# Designing a minibinder for the helical face of FliS

## The site and the starting design

The target is the flagellar biosynthesis protein FliS from a member of the Hyphomicrobiales, a family of chaperones best known for binding flagellin before export. The chemical problem is a mixed surface. Greasy patches between the target's helices ask for nonpolar side chains, yet they are bordered by charged and polar residues that punish a careless fit. A binder must cover the first without offending the second.

Target sequence: MPKRAVKQAGAGLVGEKVMTGNERAKAAYQETQAETSLHAGNAEEATLVVLGELLKSMRQFSENADPQGEKPEVRAHHFSRALTIIYALQSGLDLDRGGALSGKLFQIYEYARQALIKDLRSGRDDTVSSAYDALSEVLNAWQTAYQEGLDK

Starting binder sequence: SERLKFLLEVYSALDEGPDAYKEFIKEDLIEEKGEEAAEEIMENVDLTEEDAEFAKELAKLVLESILQ

Backbone model:
Amino acid sequence: MPKRAVKQAGAGLVGEKVMTGNERAKAAYQETQAETSLHAGNAEEATLVVLGELLKSMRQFSENADPQGEKPEVRAHHFSRALTIIYALQSGLDLDRGGALSGKLFQIYEYARQALIKDLRSGRDDTVSSAYDALSEVLNAWQTAYQEGLDK
Amino acid sequence: SERLKFLLEVYSALDEGPDAYKEFIKEDLIEEKGEEAAEEIMENVDLTEEDAEFAKELAKLVLESILQ
């Protein structure tokens, strides 16, 4: 199992209980919830929005994969955005209760994360386009399942 | 759960700001690929305050689904 998805607090860094970060994060989350206007009626709707945004950033990165190209700042920006989105998607998966689809989703998100890192380091679009295609298939399948859930 | 703790750590780092979140990513990459590779990768990360705020909203949506 990839450590990034189940990263333990204190990955050997600090032995004392400075993990009040969870308490601060919860408080900040509650404060932000009072102010946020971002709308998603449920977790599935949010995931579909997030997948769309991930695909946009992966495409922008792929089109600018060469660090010596015309838009290195677009490359860095969309790499960062895509990586962040993948962290959020992987963190939100319930591998214990989500069945086979959750396991497949985790693997495809991990494939995309590794593709981004590989192509960032190589400066070529060797793998990100393939990950994009796989994620597009995930989005299509999820949209279908979501629509069926609405019809119930 | 372990995923909830990880997501709260992600959210905390994003709430602190882009620099804190970059450090969080770097620490995660060091554990996965080693310090030299992590530093190489992080030289190519450009995370704005707008990006951090967007990512916080995404993390919030996921947190809502877990905490229900």
């Amino acid at each position: 199992m990839p450590k990034r998805a189940v990263k333990q607090a204190g990955a050997g860094l600090v032995g004392e209980k400075v993990m009040t970060g969870n308490e601060r994060a919860k408080a900040a989350y509650q404060e932000t919830q009072a102010e946020t206007s971002l709308h998603a009626g449920n977790a599935e709707e949010a995931t579909l929005v997030v997948l769309g945004e991930l695909l946009k950033s992966m495409r922008q990165f792929s089109e600018n994969a060469d660090p010596q190209g015309e838009k290195p700042e677009v490359r860095a920006h969309h790499f960062s955005r895509a990586l962040t989105i993948i962290y959020a998607l992987q963190s939100g998966l319930d591998l214990d209760r989500g069945g086979a689809l959750s396991g497949k989703l985790f693997q495809i998100y991990e494939y995309a994360r590794q593709a981004l890192i590989k192509d960032l380091r190589s400066g070529r679009d060797d793998t990100v386009s393939s990950a994009y295609d796989a994620l597009s298939e995930v989005l299509n399948a999820w949209q279908t399942a979501y629509q069926e859930g609405l019809d119930k | 759960s372990e995923r909830l703790k990880f997501l709260l750590e992600v959210y905390s780092a994003l709430d602190e700001g882009p620099d804190a979140y970059k450090e969080f990513i770097k620490e995660d990459l060091i554990e996965e690929k080693g310090e030299e590779a992590a530093e190489e990768i992080m030289e190519n990360v450009d995370l704005t305050e707008e990006d951090a705020e967007f990512a916080k909203e995404l993390a919030k949506l996921v947190l809502e689904s877990i905490l229900q």

The structures and the effects on binding described here all come from a prediction model; none was measured in a laboratory.

The binder is a 68-residue bundle of four helices. On the target, V50, A46, A88 and L89 supply much of the nonpolar surface, Y87 offers an aromatic ring, and E110, R113, Q114 and R121 form a charged and polar edge. In the starting model, binder helices 2 and 3 face that edge, helix 4 lies along the nonpolar patch, and the start of helix 1 reaches the target loop around L93 and L95.

## The Y87 side, helix 1 and the first look at the edges

The first candidate is D28W/D46N. Engineered into the starting design, the pair is predicted to loosen binding to the target. Binder D28, on helix 2, hydrogen-bonds to target Y87 and also lies near target R4. Binder D46, in the loop before helix 4, touches target A76, while its backbone hydrogen-bonds to target S80. The new side chains are not placed reliably. Losing the negative charge near R4 may contribute, but the two replacements cannot be separated. The starting design remains the incumbent.

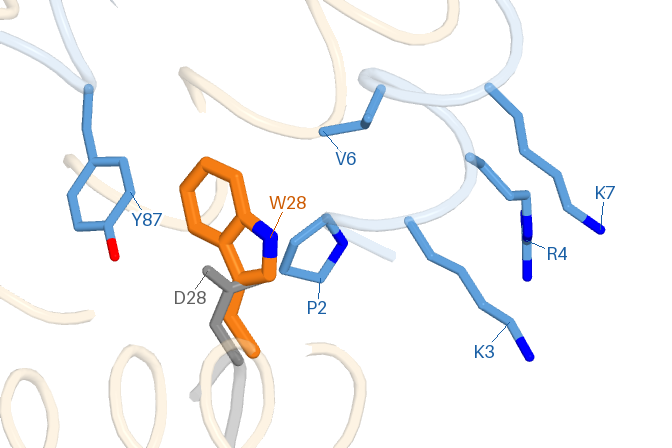
Close-up of D28W, with the old side chain gray, the new one orange, and target residues including R4 and Y87 blue. Only one of the repeated predictions is pictured each time, with dashes for its possible hydrogen bonds; the discussion ignores those that don't recur across predictions.

The next candidate is Y11F/I25F. Predicted affinity for the target after this change is reduced. Binder Y11, on helix 1, lies against target Y29 and hydrogen-bonds to target T32; binder I25, on helix 2, rests on target Y87. Phenylalanine at 11 has no hydroxyl, so a lost hydrogen bond to T32 is a plausible part of the cost. The modelled positions of both new rings are too uncertain to say more, and the incumbent stays.

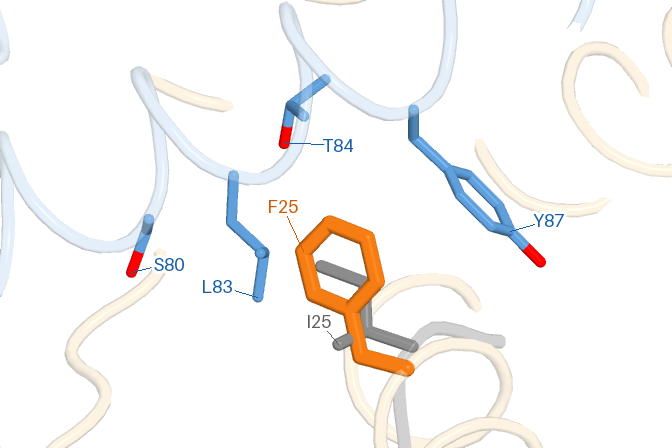
Close-up of I25F on helix 2, facing target residues S80, L83, T84 and Y87.

Following F54Y/L63I, both on helix 4, the complex with the target is predicted to be about equally stable. Binder F54 lies against target E53, R81 and I85. Tyrosine keeps E53 and R81, adds a hydrogen bond to E53, and gives up I85. Binder L63 touches target Y29, a contact isoleucine does not hold steadily. Tyrosine retains the aromatic ring, which probably helps position 54 tolerate the change. With no clear gain, the pair is not carried forward.

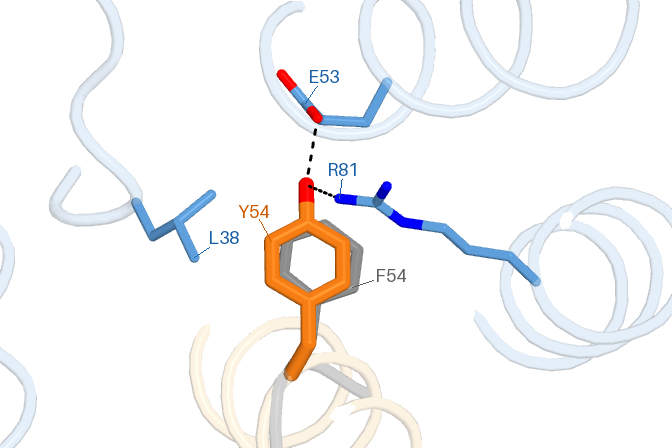
Close-up of F54Y, with the old binder laid onto the new pose, near target residues L38, E53 and R81.

In this binder, K33R/E40L is expected to reduce binding. Binder K33, on helix 2, hydrogen-bonds to target Q114 and lies against target I117. Binder E40, on helix 3, forms a salt bridge with target R121. Leucine carries no charge to pair with R121, a likely contributor, although K33R changes at the same time and neither new side chain is modelled with confidence. The incumbent is unchanged.

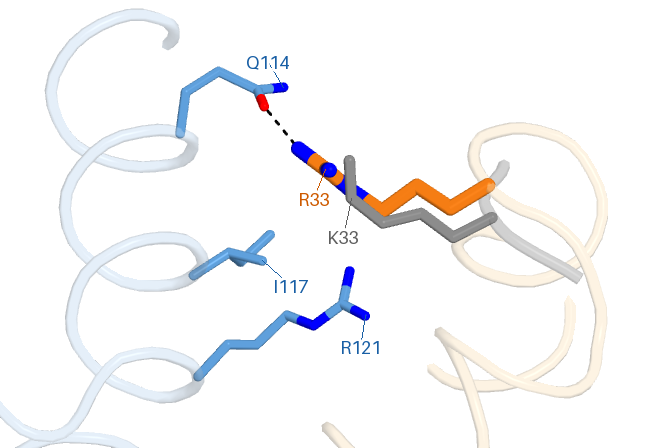
Close-up of K33R at the polar edge formed by target residues Q114, I117 and R121.

Here K5R, on helix 1, is examined. Binding to the target is, by prediction, essentially unaffected by it. Binder K5 has only a light touch on target N22, and arginine leans on target A9 instead. Both side chains are long and positively charged, so a small effect at such a marginal contact is unsurprising. The replacement is not kept.

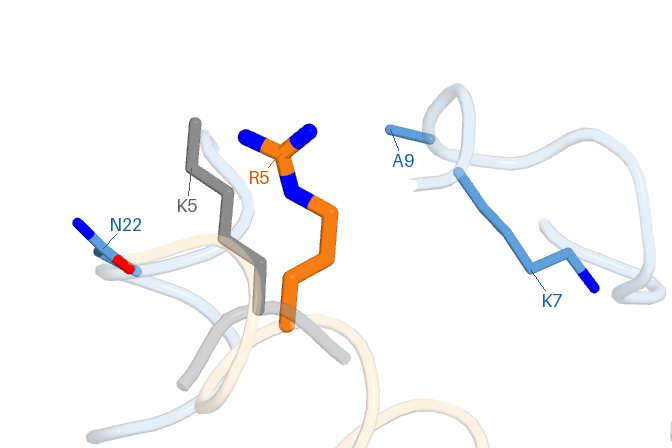
Close-up of K5R on helix 1, near target residues K7, A9 and N22.

## Helix 4 along the V50 patch

Engineered into the incumbent, D28N/L58F is predicted to tighten binding to the target by a large margin. On helix 4, binder L58 meets only target V50, whereas phenylalanine reaches L38, A46, T47, V50, A88 and L89. On helix 2, asparagine at 28 loses the hydrogen bond to target Y87 and touches it only lightly. The wider nonpolar coverage around 58 is the likelier source of the gain, but the binder also shifts its pose, and the two replacements are not tested apart. Both are carried forward in the new incumbent.

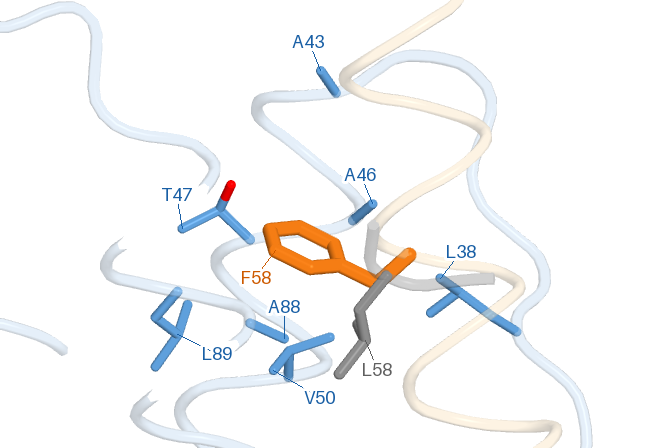
Close-up of L58F, with the old binder laid onto the new pose, among target residues L38, A43, A46, T47, V50, A88 and L89.

The next candidate is F54H. Predicted affinity for the target after it is reduced. In the incumbent's shifted pose, binder F54 on helix 4 lies against target E35, L38, V50, E53 and I85. Histidine keeps no steady contact with the target, and nearby binder L61 loses L38. The smaller, more polar ring is probably a poor substitute beside nonpolar L38, V50 and I85. Phenylalanine stays.

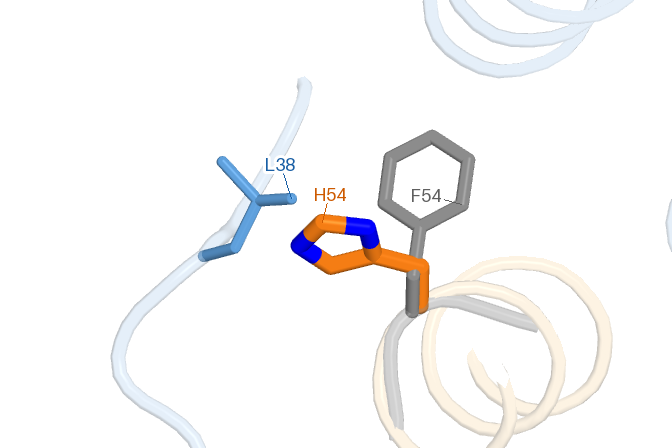
Close-up of F54H, with the old binder laid onto the new pose, near target residue L38.

Following K60L, also on helix 4, the complex with the target is predicted to be less stable. Neither lysine nor leucine at 60 holds a steady contact with the target. Elsewhere, binder F54 loses target E35 and binder F58 loses target L38, while binder I25 gains target L83. These are changes at a distance, and the contacts do not explain how position 60 causes them. The incumbent keeps its lysine.

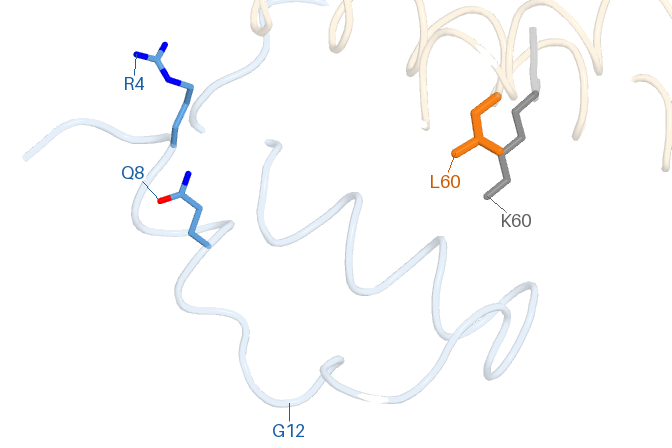
Close-up of K60L on helix 4, with target residues R4, Q8 and G12 nearby.

## The charged edge and its neighbors

In this binder, E32G/A55G is predicted to reduce binding severely. Binder E32, on helix 2, forms a salt bridge with target R113 and hydrogen-bonds to target Q114, despite sitting near the like-charged target E110. Binder A55, on helix 4, only grazes target T84. Glycine has no side chain with which to replace the glutamate's charge, a probable part of the loss. The glycines are not placed confidently, and A55G could also contribute. Neither is kept.

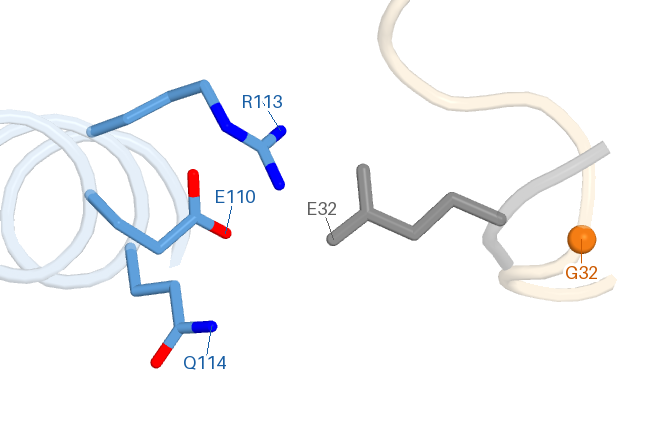
Close-up of E32G on helix 2, beside target residues E110, R113 and Q114.

Here K33W is examined alone. Binding to the target is predicted to be diminished by it. Binder K33 hydrogen-bonds to target Q114 and lies against target I117; tryptophan keeps I117 but loses the hydrogen bond. The pose shifts too, and contacts from binder E50, F54 and V62 on helix 4 disappear. A bulky, mostly nonpolar ring probably suits this polar edge less well than lysine does. The incumbent stands.

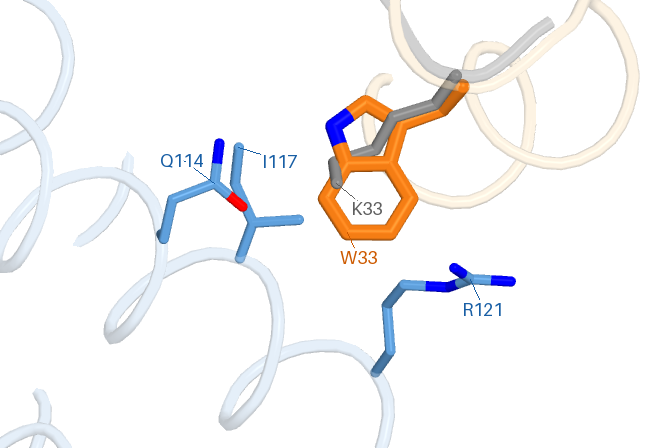
Close-up of K33W, with the old binder laid onto the new pose, near target residues Q114, I117 and R121.

Engineered into the incumbent, F58I is predicted to loosen binding to the target. On helix 4, binder F58 spans target L38, A46, T47, V50, A88 and L89. Isoleucine holds V50 and gains I85 but loses the others, and the pose moves. Isoleucine is still nonpolar, so the narrower coverage, rather than any change in polarity, is the likelier cause. Phenylalanine remains.

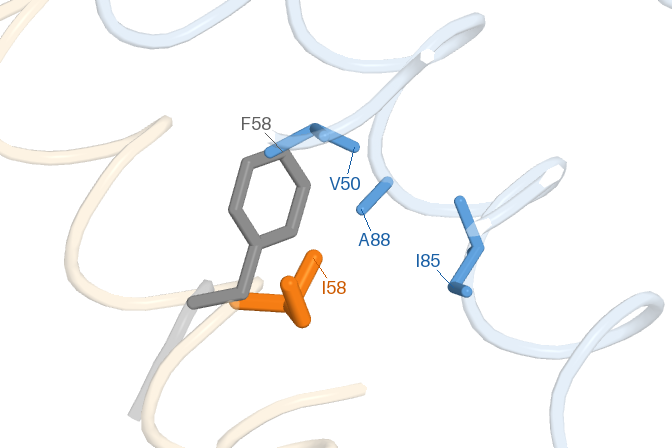
Close-up of F58I, with the old binder laid onto the new pose, near target residues V50, I85 and A88.

The next candidate is E40R, on helix 3. Predicted affinity for the target after it is sharply reduced. Binder E40 forms a salt bridge with target R121, and arginine puts a second positive charge beside that residue. Repulsion in place of attraction is the straightforward inference. The pose also shifts, and binder F54 loses target E35 and L38. Because this replacement is tested alone, it speaks directly to position 40. Glutamate stays.

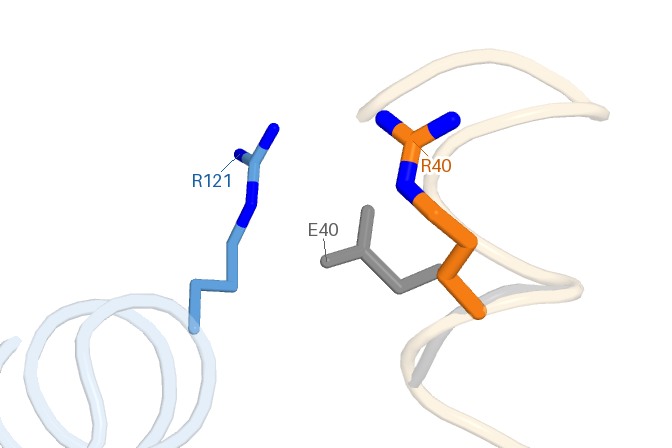
Close-up of E40R, with the old binder laid onto the new pose, facing target residue R121.

Following L14I/L47M, the complex with the target is predicted to be far less stable. Binder L14, on helix 1, grazes target T84, and isoleucine has no steady contact there. Binder L47, in the loop before helix 4, lies against T84, and methionine still does. Binder Y21 even gains a hydrogen bond to the T84 backbone, while binder E50 and F54 lose contacts on helix 4. The local contacts do not account for so large a drop. Neither replacement is adopted.

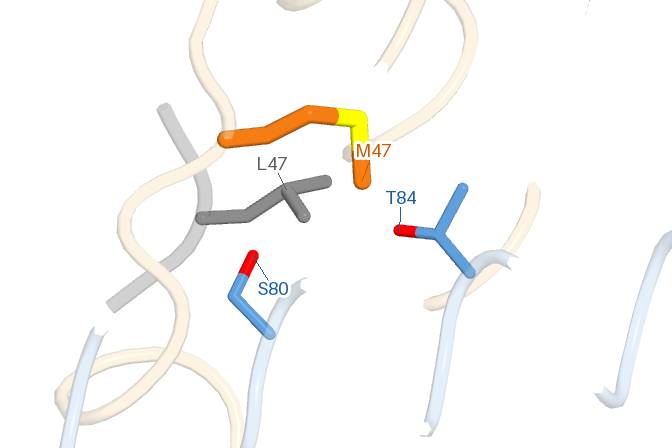
Close-up of L47M in the loop before helix 4, near target residues S80 and T84.

In this binder, K33A/E64R is predicted to reduce binding strongly. Alanine at 33 loses both the hydrogen bond to target Q114 and the contact with target I117. Binder E64, on helix 4, has no steady contact with the target before or after becoming arginine. Alanine is too short to replace lysine's reach, which probably matters, but E64R and a shift in pose cloud the attribution. The incumbent remains.

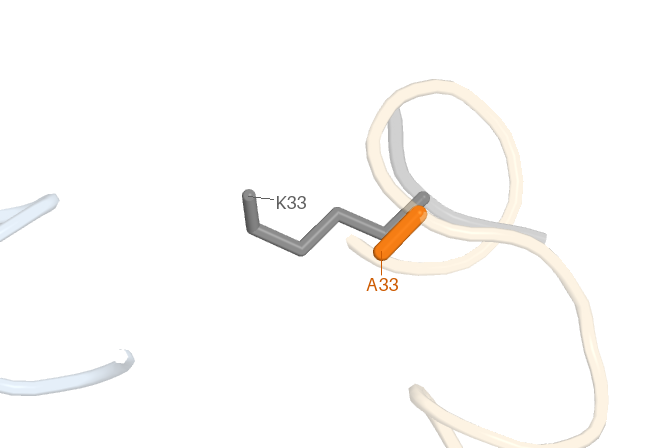
Close-up of K33A, with the old binder laid onto the new pose and no target residue close enough to be drawn.

## The L93 loop and the Y87 face

Here R3N/N28D is examined, a pair that returns position 28 to its starting residue. Binding to the target is predicted to be greatly enhanced by it. At the start of helix 1, binder R3 hydrogen-bonds to the target L93 backbone and touches target L93 and D94; asparagine lies against target L95 instead. On helix 2, aspartate regains a hydrogen bond and fuller contact with target Y87. That polar contact is a plausible contributor, but the pair does not show which replacement matters more. Both go forward in the new incumbent.

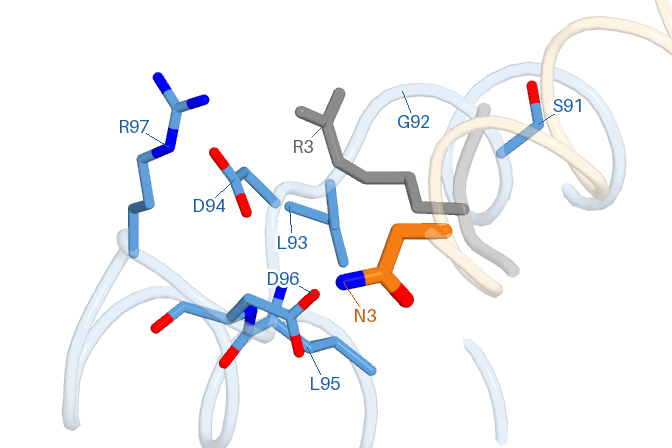
Close-up of R3N at the start of helix 1, beside target residues S91, G92, L93, D94, L95, D96 and R97.

Engineered into this incumbent, Y21M is predicted to tighten binding to the target, a plain gain. On helix 2, binder Y21 lies against target T84 and hydrogen-bonds to its backbone. Methionine gives up that hydrogen bond, keeps T84 and adds target Y87. Its nonpolar side chain probably suits the ring of Y87, and here that appears to outweigh the lost polar contact. With only one replacement made, the gain belongs to position 21. Methionine is carried forward.

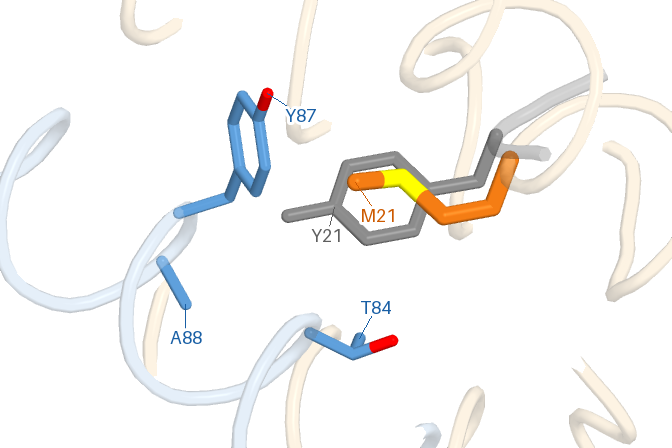
Close-up of Y21M on helix 2, near target residues T84, Y87 and A88.

The next candidate is L29K/L47F. Predicted affinity for the target after it is sharply reduced. Binder L29, on helix 2, lightly touches target Y87, R113 and I117; binder L47 rests on target T84. Lysine brings a positive charge toward R113, which may be unfavorable. Neither new side chain is placed with confidence, however, and the larger ring at 47 could also be at fault. The incumbent keeps both leucines.

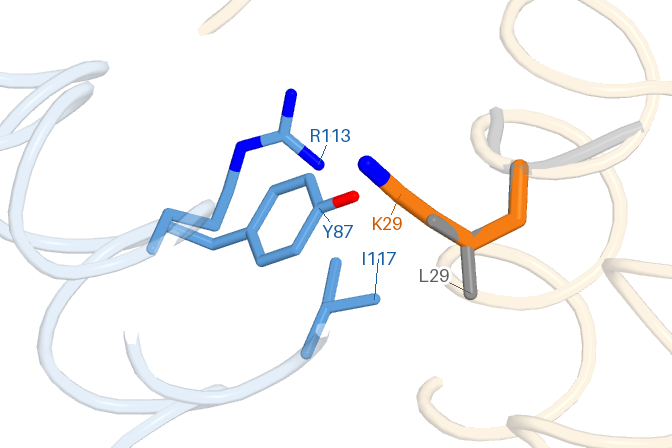
Close-up of L29K, with the variant laid onto the earlier design's pose, near target residues Y87, R113 and I117.

## The helix 1 tip and the helix 4 patch together

Following N3R/F58L, the complex with the target is predicted to be about as stable as before. On helix 1, binder N3 hydrogen-bonds to target D94 and touches L95. Arginine forms a salt bridge with D94, hydrogen-bonds to the target G92 backbone, and touches L93. On helix 4, leucine at 58 keeps the same partners as phenylalanine: target A46, T47, V50, A88 and L89. That preserved nonpolar contact probably helps explain the even result. Neither replacement is adopted.

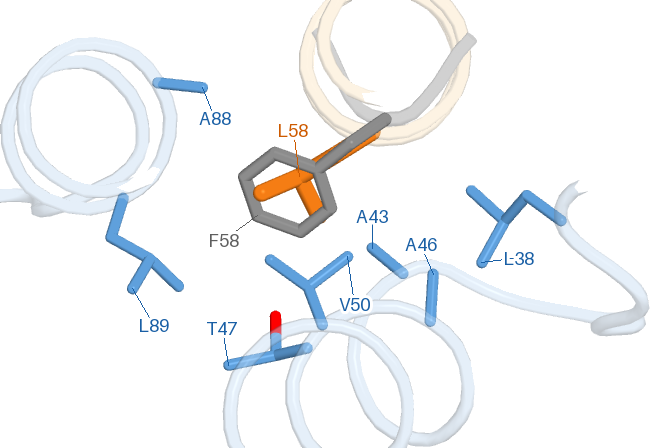
Close-up of F58L on helix 4, among target residues L38, A43, A46, T47, V50, A88 and L89.

In this binder, F54Y, now tested alone, is not expected to alter binding noticeably. Binder F54 lies against target S37, L38, V50, E53 and I85. Tyrosine keeps all of these except I85 and adds E35 and T36. It retains the aromatic ring while adding a hydroxyl, so the trade looks roughly even. Phenylalanine stays.

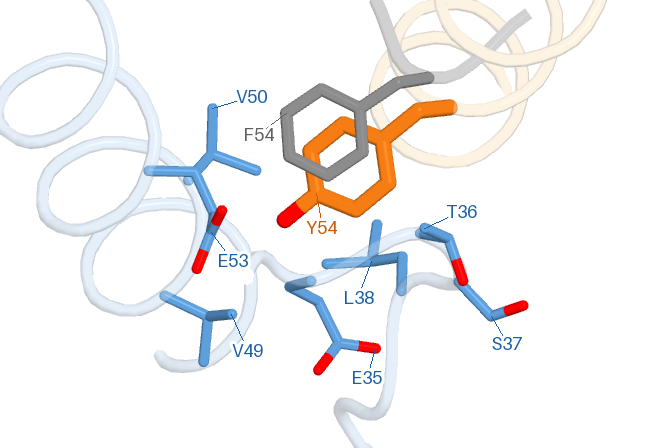
Close-up of F54Y on helix 4, near target residues E35, T36, S37, L38, V49, V50 and E53.

## The assembled interface

The overall best is the incumbent that gained Y21M. Relative to the starting design it carries R3N/Y21M/L58F, with aspartate at position 28 as at the outset. Its binding is predicted to be far better than the start's, and its modelled interface is confident.

Best binder sequence: SENLKFLLEVYSALDEGPDAMKEFIKEDLIEEKGEEAAEEIMENVDLTEEDAEFAKEFAKLVLESILQ

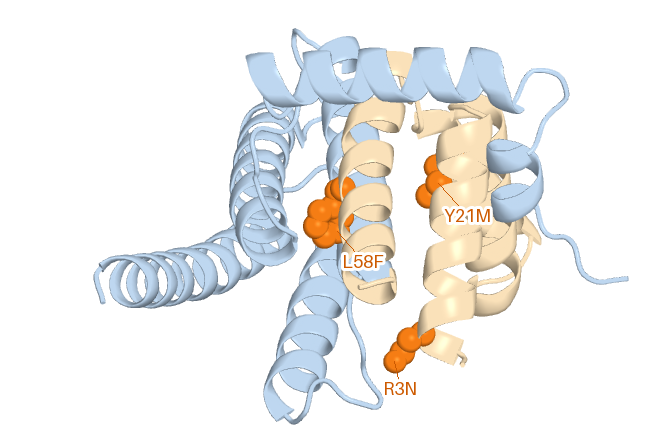
The whole complex, with the target pale blue, the binder pale orange, and the side chains that differ from the start shown as orange spheres.

## What this target wants from a binder

The predictions favor broad nonpolar contact from helix 4. Position 58 should cover target A46, T47, V50, A88 and L89. Phenylalanine does so, and leucine does too in the later pose, whereas isoleucine covers less and is predicted to be worse. The advantage of phenylalanine over leucine is therefore unsettled. Position 54 wants a large aromatic side chain: phenylalanine and tyrosine look interchangeable, and histidine does not.

On helix 2, a flexible nonpolar residue at 21 is favored against target T84 and Y87. Aspartate at 28 is a sensible choice for its hydrogen bond to Y87, though every change there came with another.

The polar edge calls for matched charge. Glutamate at 40 should face target R121, and arginine there is best avoided. Glutamate at 32 suits target R113 and Q114, but its only test was paired. Lysine at 33 is favored for reaching Q114 and I117: tryptophan alone is predicted to be worse, while arginine and alanine were tried only in losing pairs.

Position 3 can be asparagine or arginine near target D94, with no clear preference established. Leucine at 47 is the cautious choice, since the pairs that changed it are both predicted to do much worse, though neither isolates it. Finally, lysine at 60 is worth leaving alone: leucine there is predicted to weaken binding even though neither residue touches the target steadily.